# Reading a nanobody's interface with a DUF1364 protein

The starting design is a nanobody modelled against a stretch of loop and nearby helices on a DUF1364 domain-containing protein from Pseudomonadota.

Target: MAKIVCKKARNSARGEDCTFNILEVCNFNSETTVLCHLPDGAKGMGMKSCDLTSAAYGCSSCHDVVDGRVYDDKYQEHSEWYMRRAQTRTLRRMIVIGVVKFG

Starting nanobody: DVQLVESGGGLVQPGGSLRLSCAASGFTFSTYSFGWFRQAPGKEREFIGSITSSGGRTFYAVSEKGRFTISRDNSKNTLYLQMNSLRPEDTAVYYCAAKNLEADESTTYWGQGTLVTVSS

Backbone model:
Amino acid sequence: MAKIVCKKARNSARGEDCTFNILEVCNFNSETTVLCHLPDGAKGMGMKSCDLTSAAYGCSSCHDVVDGRVYDDKYQEHSEWYMRRAQTRTLRRMIVIGVVKFG
Amino acid sequence: DVQLVESGGGLVQPGGSLRLSCAASGFTFSTYSFGWFRQAPGKEREFIGSITSSGGRTFYAVSEKGRFTISRDNSKNTLYLQMNSLRPEDTAVYYCAAKNLEADESTTYWGQGTLVTVSS
Repeated sequence: MAKIVCKKARNSARGEDCTFNILEVCNFNSETTVLCHLPDGAKGMGMKSCDLTSAAYGCSSCHDVVDGRVYDDKYQEHSEWYMRRAQTRTLRRMIVIGVVKFG
Repeated sequence: DVQLVESGGGLVQPGGSLRLSCAASGFTFSTYSFGWFRQAPGKEREFIGSITSSGGRTFYAVSEKGRFTISRDNSKNTLYLQMNSLRPEDTAVYYCAAKNLEADESTTYWGQGTLVTVSS
């Protein structure tokens, strides 16, 4: 399955609000926001994450939890919900700011 | 209606201290995370620091570490920013912001700002 790479999406993240908003983790600092890559079904099959389909804007604190560098019990219990919410919010935002266009 | 009102700004000499307040109304204060931001003339808005809904964690911009302290008093629905060792570079309009991290919609509410001027 082809990897989707979008440098415009990667470069758009700084200054955007975090979309994970993990309770008691999120630092509210949009200057730290990066495009976080999420696990998807292709990752376990030797494929790499995709910038548009499996990614979300995350602040540095949430990013550390999502990447597994910092443990958070609520994130671990509800990780699919946090990731789905973040992914949906990020795509909507990318459309609003023109990173993704239809038409 | 959600409202945030900053107060406590004013003129202060370099090296001085000032405490800003942010009074919150129209929502349950204890379910929100809060942040302090500032904007100097001709510059983009800059993050100062934030505090989680429980008050258990605070985050600060690297440049402001050690000079500024954020706290909250849930019984008074008020967020505070204690600023010490003020410098002319701290001159800006200071804003508080609030976000309910558990809400389905991610909306950030902003105050109108309070001016801090640091000058001899």

Numbering runs sequentially along each chain, without an antibody scheme. The nanobody's F47, S50, K99 and T108 surround the target's F28. In CDR2, T52, S53 and S54 hydrogen-bond to target E24, while the CDR3 backbone meets the target's helical R85 and R89.

All structures and mutation effects here come from computation, not measurement. Each trial alters the working design, the best so far.

## Trial 1: L101P, D104P, T108S

With only these mutations, would predicted binding stay the same?

Prediction: Yes, about the same. Both prolines keep the backbone hydrogen bonds to target R85 and R89, and S108 still touches target F28. Position 101 leaves target N21 and K99 loses its salt bridge to target D17, at no clear net cost. The working design stays.

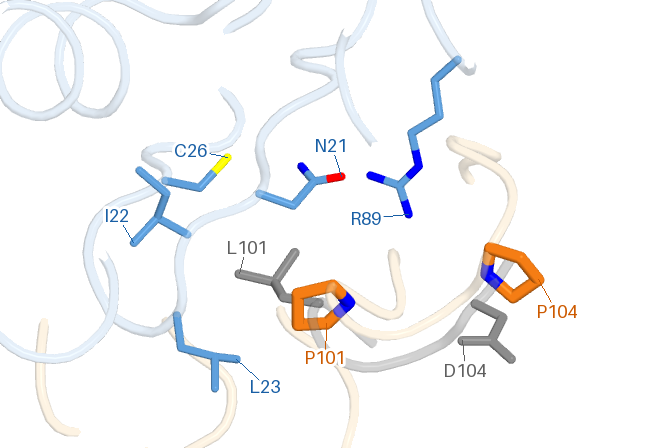
L101P and D104P near target N21 and R89, with old side chains gray, new ones orange and target residues blue. In every panel, a dashed line is a polar contact in that particular model; the discussion ignores those that don't recur across predictions.

## Trial 2: S50K, D104S

Does this variant retain less predicted affinity?

Prediction: Yes, far less. S50 hydrogen-bonds to the target's N27 backbone and rests against F28, but the variant finds no reliable pose. Lysine may fit poorly there, although D104S could contribute.

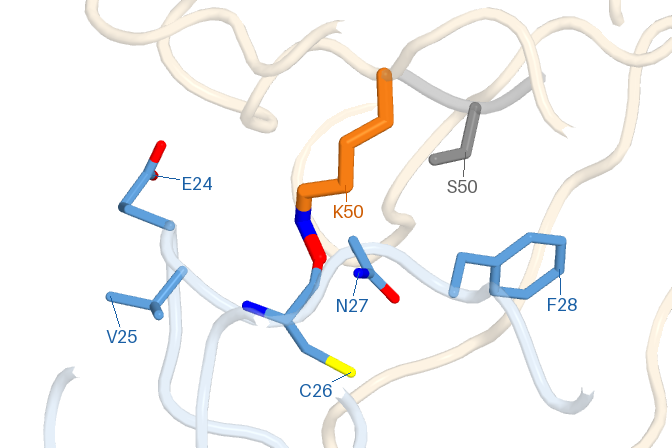
S50K beside target N27 and F28.

## Trial 3: T52H, S106Y

How would these mutations change the interaction?

Prediction: Probably very little. H52 bonds to the target backbone at E24 and C26, and Y106 reaches target D17, C18, T19 and R89. Losing the S53 bond to E24 and the T108 contact with F28 may offset those gains. Neither mutation is kept.

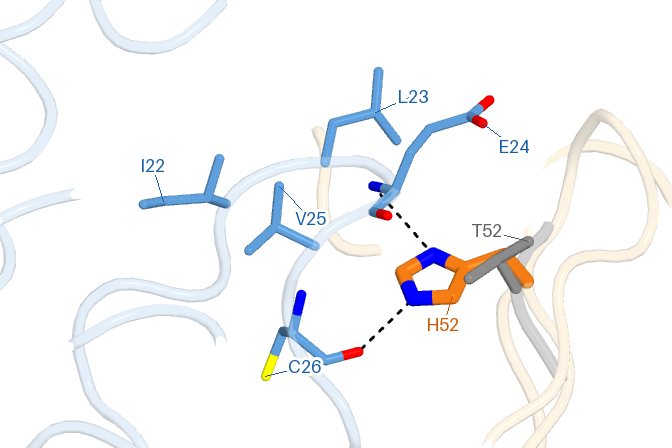
T52H near target E24 and C26.

## Trial 4: F34M, S50T

True or false: these mutations barely change modelled binding?

Prediction: False; it deteriorates. T50 keeps serine's contacts with target N27 and F28, and position 34 loses only a glancing touch on F28. The contacts do not explain the decline.

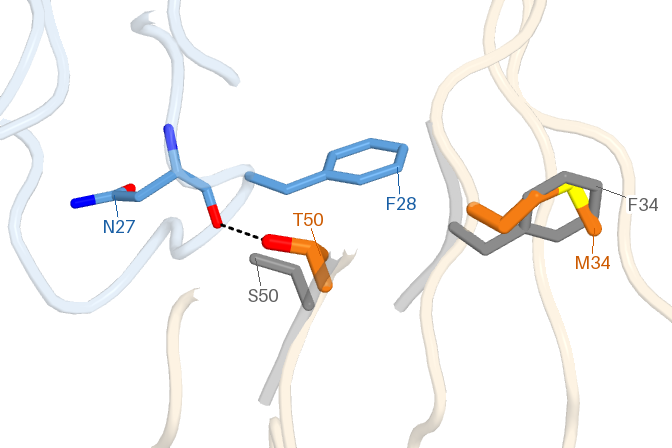
S50T and F34M with target N27 and F28.

## Trial 5: G35Y, S54F, L101F

Up, down or flat: where does predicted binding go?

Prediction: Sharply down, with no dependable placement. Aromatic rings replace a glycine near target F28, a serine bonded to target E24 and a leucine against target N21. Crowding is plausible, but no single mutation can be blamed.

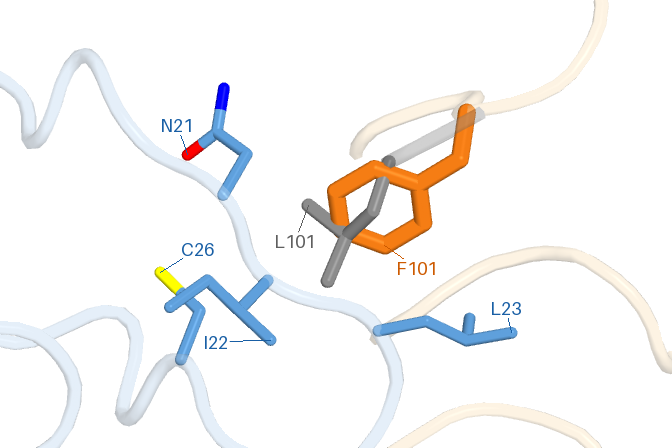
L101F, overlaid on the earlier pose, near target N21 and L23.

## Trial 6: S53N, F59N

Which should bind more strongly, this variant or the working design?

Prediction: The working design. N53 still bonds to target E24, N59 still touches target N27, and A97 gains contact with target F28. Asparagine may offer a poorer packing surface than F59's ring, though the contacts show no loss.

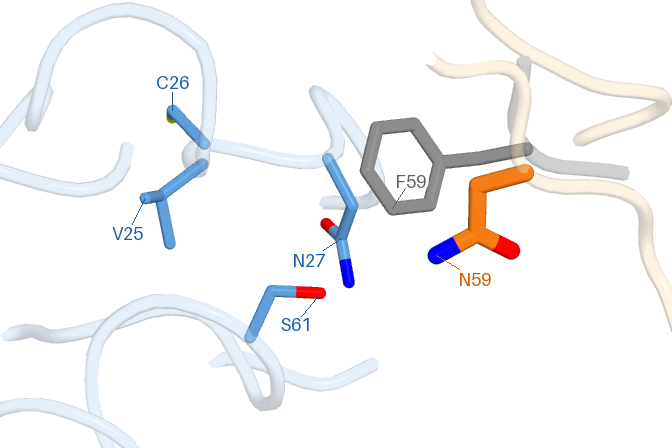
F59N beside target C26 and N27.

## Trial 7: S54A, F59R

If nothing else differed, would computed binding hold steady?

Prediction: No, it would fall steeply, leaving the pose uncertain. Alanine lacks the hydroxyl that S54 offers target E24, and arginine puts a flexible, charged chain where F59 lies against target N27. Either could matter.

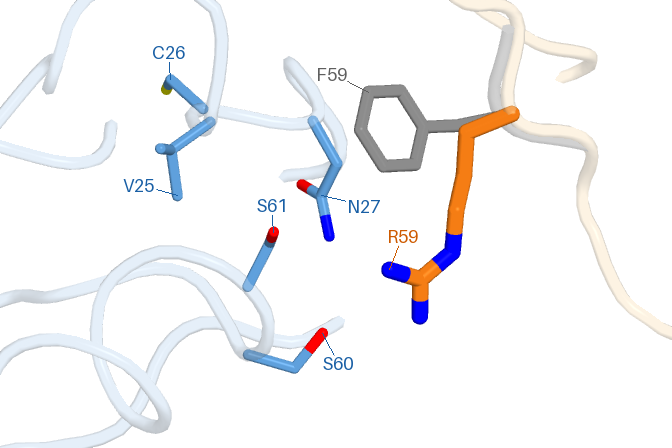
F59R, overlaid on the earlier pose, near target V25 and N27.

## Trial 8: K99R, L101D

Is this variant expected to hold less affinity than the working design?

Prediction: No, it holds more. R99 keeps target F28 and adds N21, giving up lysine's salt bridge to D17, while position 101 trades target N21 and R85 for L23. Elsewhere, F59, S106 and T108 gain contacts with target C26, R89 and D17, respectively, though S53 loses its E24 bond. The benefit may come from this broader resettling. Both mutations carry forward.

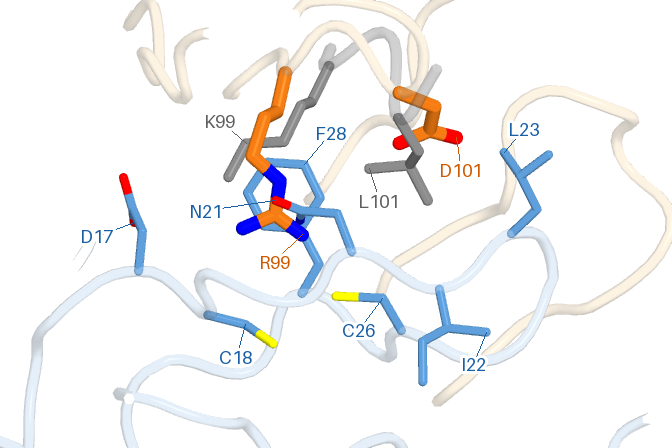
K99R and L101D among target D17, N21, L23 and F28.

## Trial 9: S53I, F59R, E105Q

What would these mutations do to the interaction?

Prediction: They would weaken it. R59 bonds to the target's V25 backbone but loses phenylalanine's packing against C26. I53 makes a backbone bond to target E24, and Q105 stays peripheral. The new bonds may not repay the missing ring.

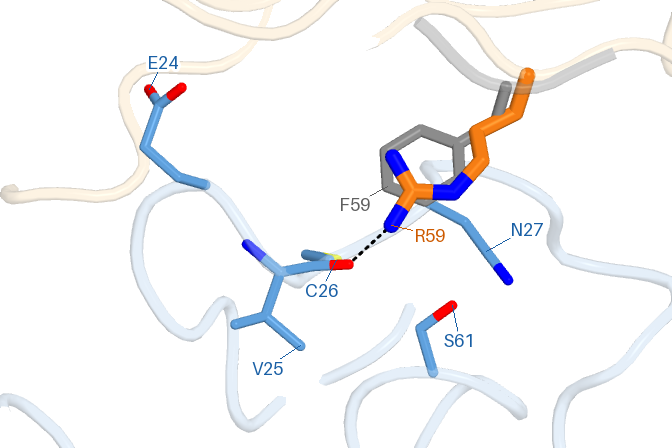
F59R beside target V25, C26 and N27.

## Trial 10: F34L, R57E

True or false: this pair leaves predicted binding nearly unchanged?

Prediction: False; it worsens. R57's hydrogen bond to the target's E24 backbone disappears, as does F59's contact with target C26. E57 may be repelled by the likewise negative E24. Position 34 only grazes target F28 either way.

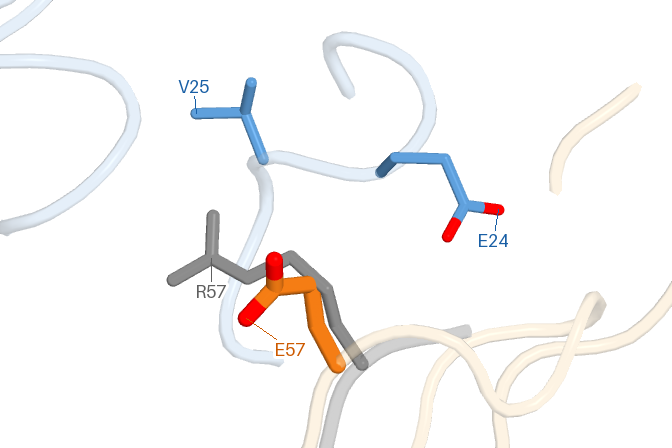
R57E near target E24 and V25.

## Trial 11: F59T, A97Y, R99V

Is modelled binding up, down or flat?

Prediction: Far down, and no convincing complex emerges. A97 and R99 both touch target F28, so enlarging one and shortening the other may spoil the fit around it. F59's ring is removed too, so the cause is unresolved.

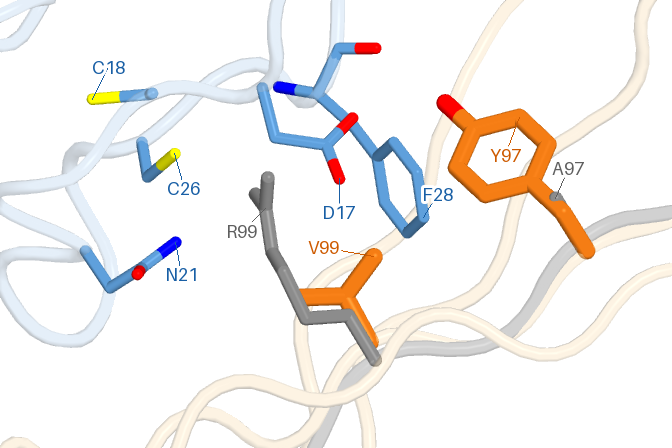
R99V and A97Y, overlaid on the earlier pose, near target N21 and F28.

## Trial 12: R57N, F59V

Which ranks higher for predicted binding, this variant or the working design?

Prediction: The working design, by a wide margin. N57 preserves the bond to the target's E24 backbone, while V59 keeps target N27 but loses C26. Reduced packing may contribute, but hardly explains so large a drop.

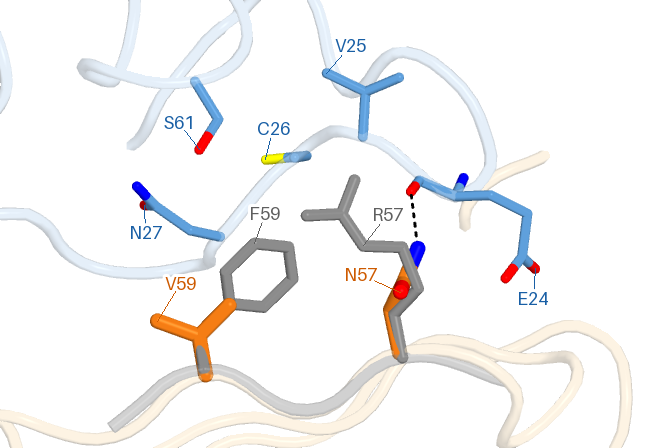
F59V and R57N with target E24, C26 and N27.

## Trial 13: G35E

With G35E as the only difference, would expected binding stay the same?

Prediction: No, it would decrease greatly, with no trustworthy pose. G35 sits just within reach of target F28. Glutamate probably forces bulk and charge into space that the ring needs, which would also fit the G35Y variant's bulk being unwelcome.

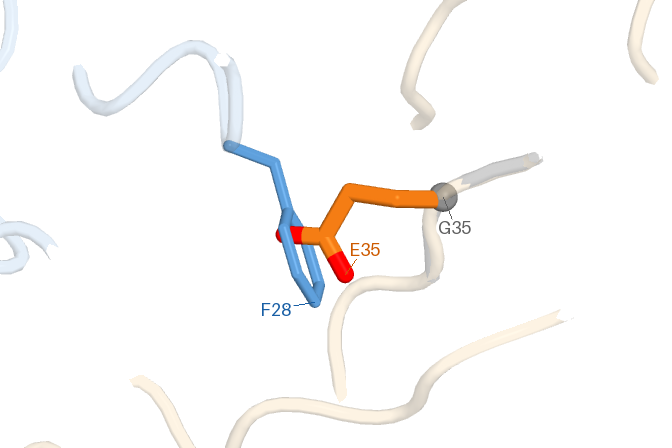
G35E, overlaid on the earlier pose, beside target F28.

## Trial 14: S50W, R99H

Does this variant keep less computed affinity?

Prediction: Yes, it keeps less. Both new rings touch target F28, but W50 loses serine's bond to the target's N27 backbone. Hydrogen bonds from F47 to target E31 and T108 to target D17 also vanish, suggesting a shifted fit.

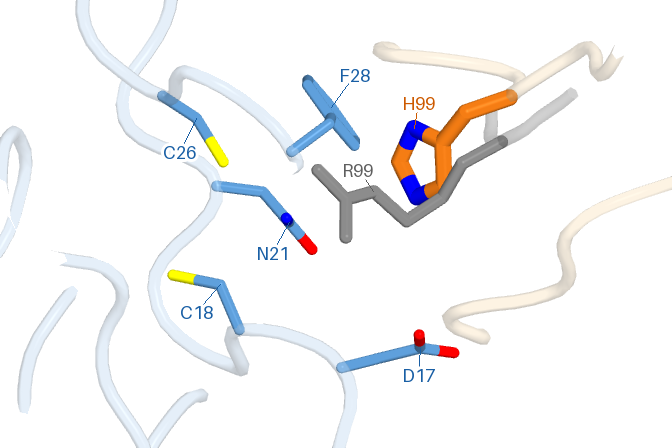
R99H near target D17, N21 and F28.

## Trial 15: S106P

How would this mutation affect the interaction?

Prediction: It would strengthen it. P106 keeps target R89 and adds N21. Hydrogen bonds form from D101 to target N21 and S53 to target E24, although contacts with target C26 and L23 and A103's bond to R89 lapse. Proline restricts the backbone and may steady a useful CDR3 shape. It joins the working design.

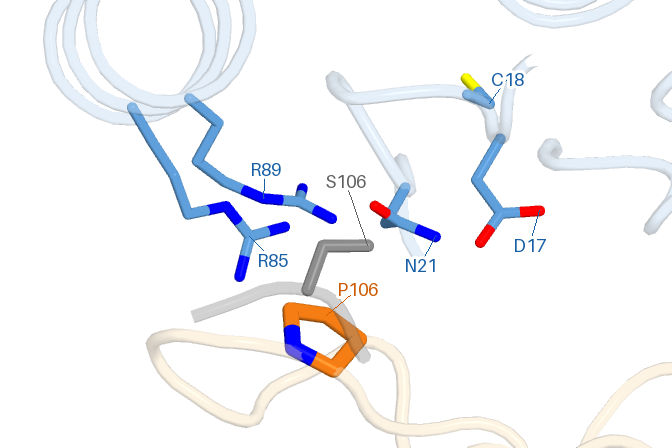
S106P near target N21 and R89.

## Trial 16: A98F, R99L

True or false: these mutations have little effect on predicted binding?

Prediction: False; it deteriorates badly, and the nanobody cannot be placed reliably. A98 only brushes target F28, while R99 lies against it. A bulky F98 may distort the base of CDR3, or leucine may lack the reach and polarity needed at 99.

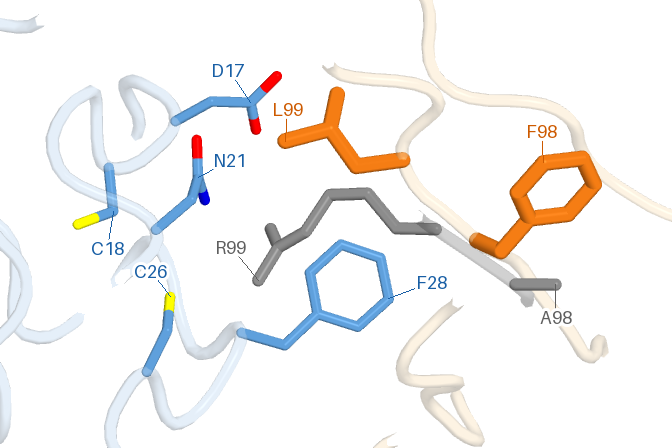
R99L and A98F near target D17 and F28.

## Trial 17: S50G, F59Y

Does computed binding go up, go down or stay flat?

Prediction: Down, by a lot, without a settled pose. Glycine removes the hydroxyl that bonds to the target's N27 backbone, while tyrosine adds one to the ring resting on N27. Disturbing both partners of that residue may be the cause.

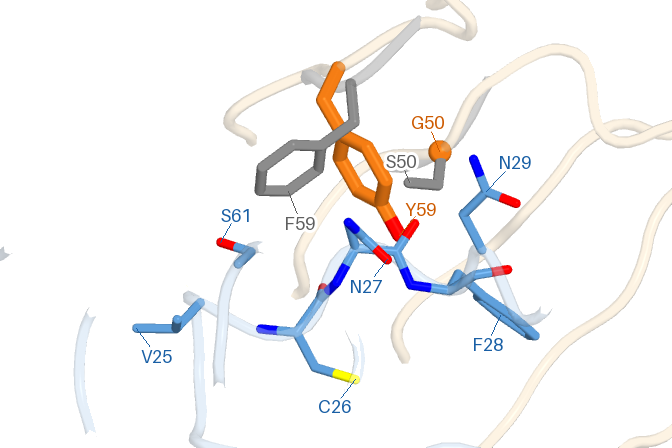
F59Y and S50G, overlaid on the earlier pose, near target N27 and F28.

## Trial 18: D101P, A103S, P106F

Between this variant and the working design, which should bind more strongly?

Prediction: The variant appears stronger. F106 gives up target N21 but spreads across D17, C18, T19 and R89. P101 trades a hydrogen bond to target N21 for packing against L23, and the S103 backbone bonds to both target R85 and R89. R99 also gains a salt bridge to target D17. Broader CDR3 coverage is a plausible reason, though no mutation is isolated. All three carry forward.

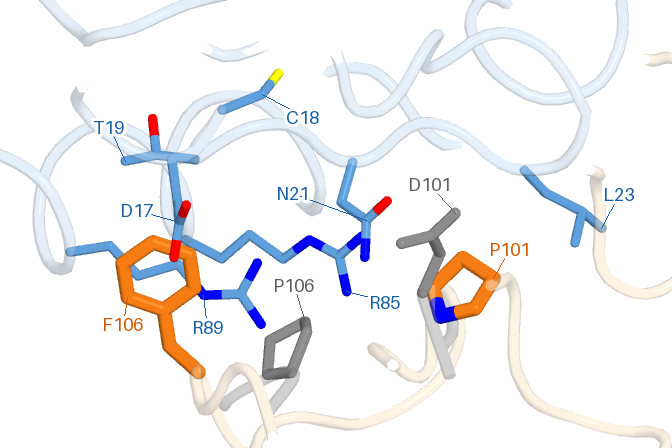
P106F and D101P among target D17, T19, N21, L23 and R89.

## Trial 19: S54G, A98L, T108R

Would predicted binding be unchanged by these mutations?

Prediction: No, it would drop sharply, with no credible pose. S54G removes a hydroxyl bonded to target E24, and T108R replaces a compact partner of target D17 and F28. Together with L98, the arginine may crowd that ring.

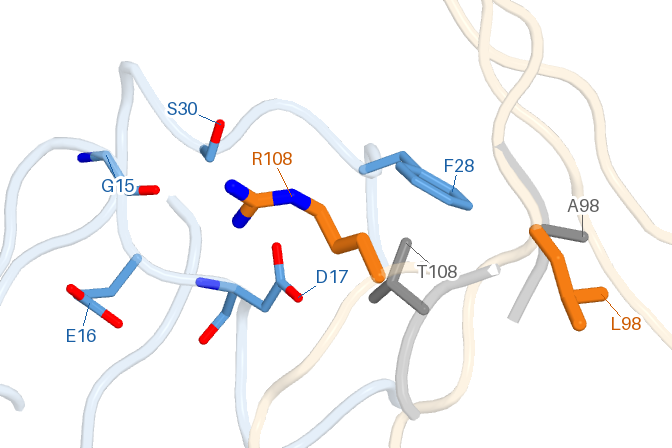
T108R and A98L, overlaid on the earlier pose, near target D17 and F28.

## The final design: K99R, L101P, A103S, S106F

The best design comes from trial 18 and is predicted to bind far better than the start, with a confidently modelled interface. All four net mutations lie in CDR3.

Final nanobody: DVQLVESGGGLVQPGGSLRLSCAASGFTFSTYSFGWFRQAPGKEREFIGSITSSGGRTFYAVSEKGRFTISRDNSKNTLYLQMNSLRPEDTAVYYCAARNPESDEFTTYWGQGTLVTVSS

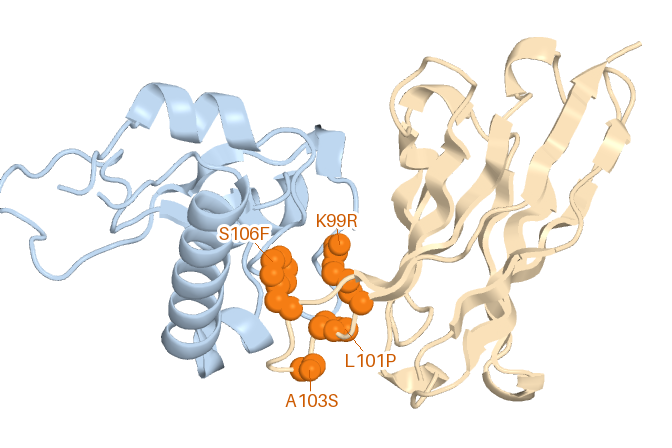
The final complex, with the target pale blue, the nanobody pale orange and side chains that differ from the start as orange spheres.

## What this target wants

The predictions favor a close fit around target F28, supplied by the nanobody's S33, F37, F47, S50, A97, R99 and T108, with glycine leaving room at 35. They also favor small hydroxyl side chains at 50 and 52–54 for hydrogen bonds to target N27 and E24, arginine at 57, and phenylalanine at 59 against target C26 and N27.

In CDR3, the preferred combination has R99 pairing with target D17, P101 against target N21 and L23, and F106 covering target D17–T19 and R89. Positions 101, 103 and 104 meet the target's arginines through their backbone, which may explain why their side chains can vary.

The predictions argue against glutamate at 35 and, less directly because the mutations came in groups, against bulk at 97 or 98, aliphatic residues at 99, and replacing S50, S54 or F59.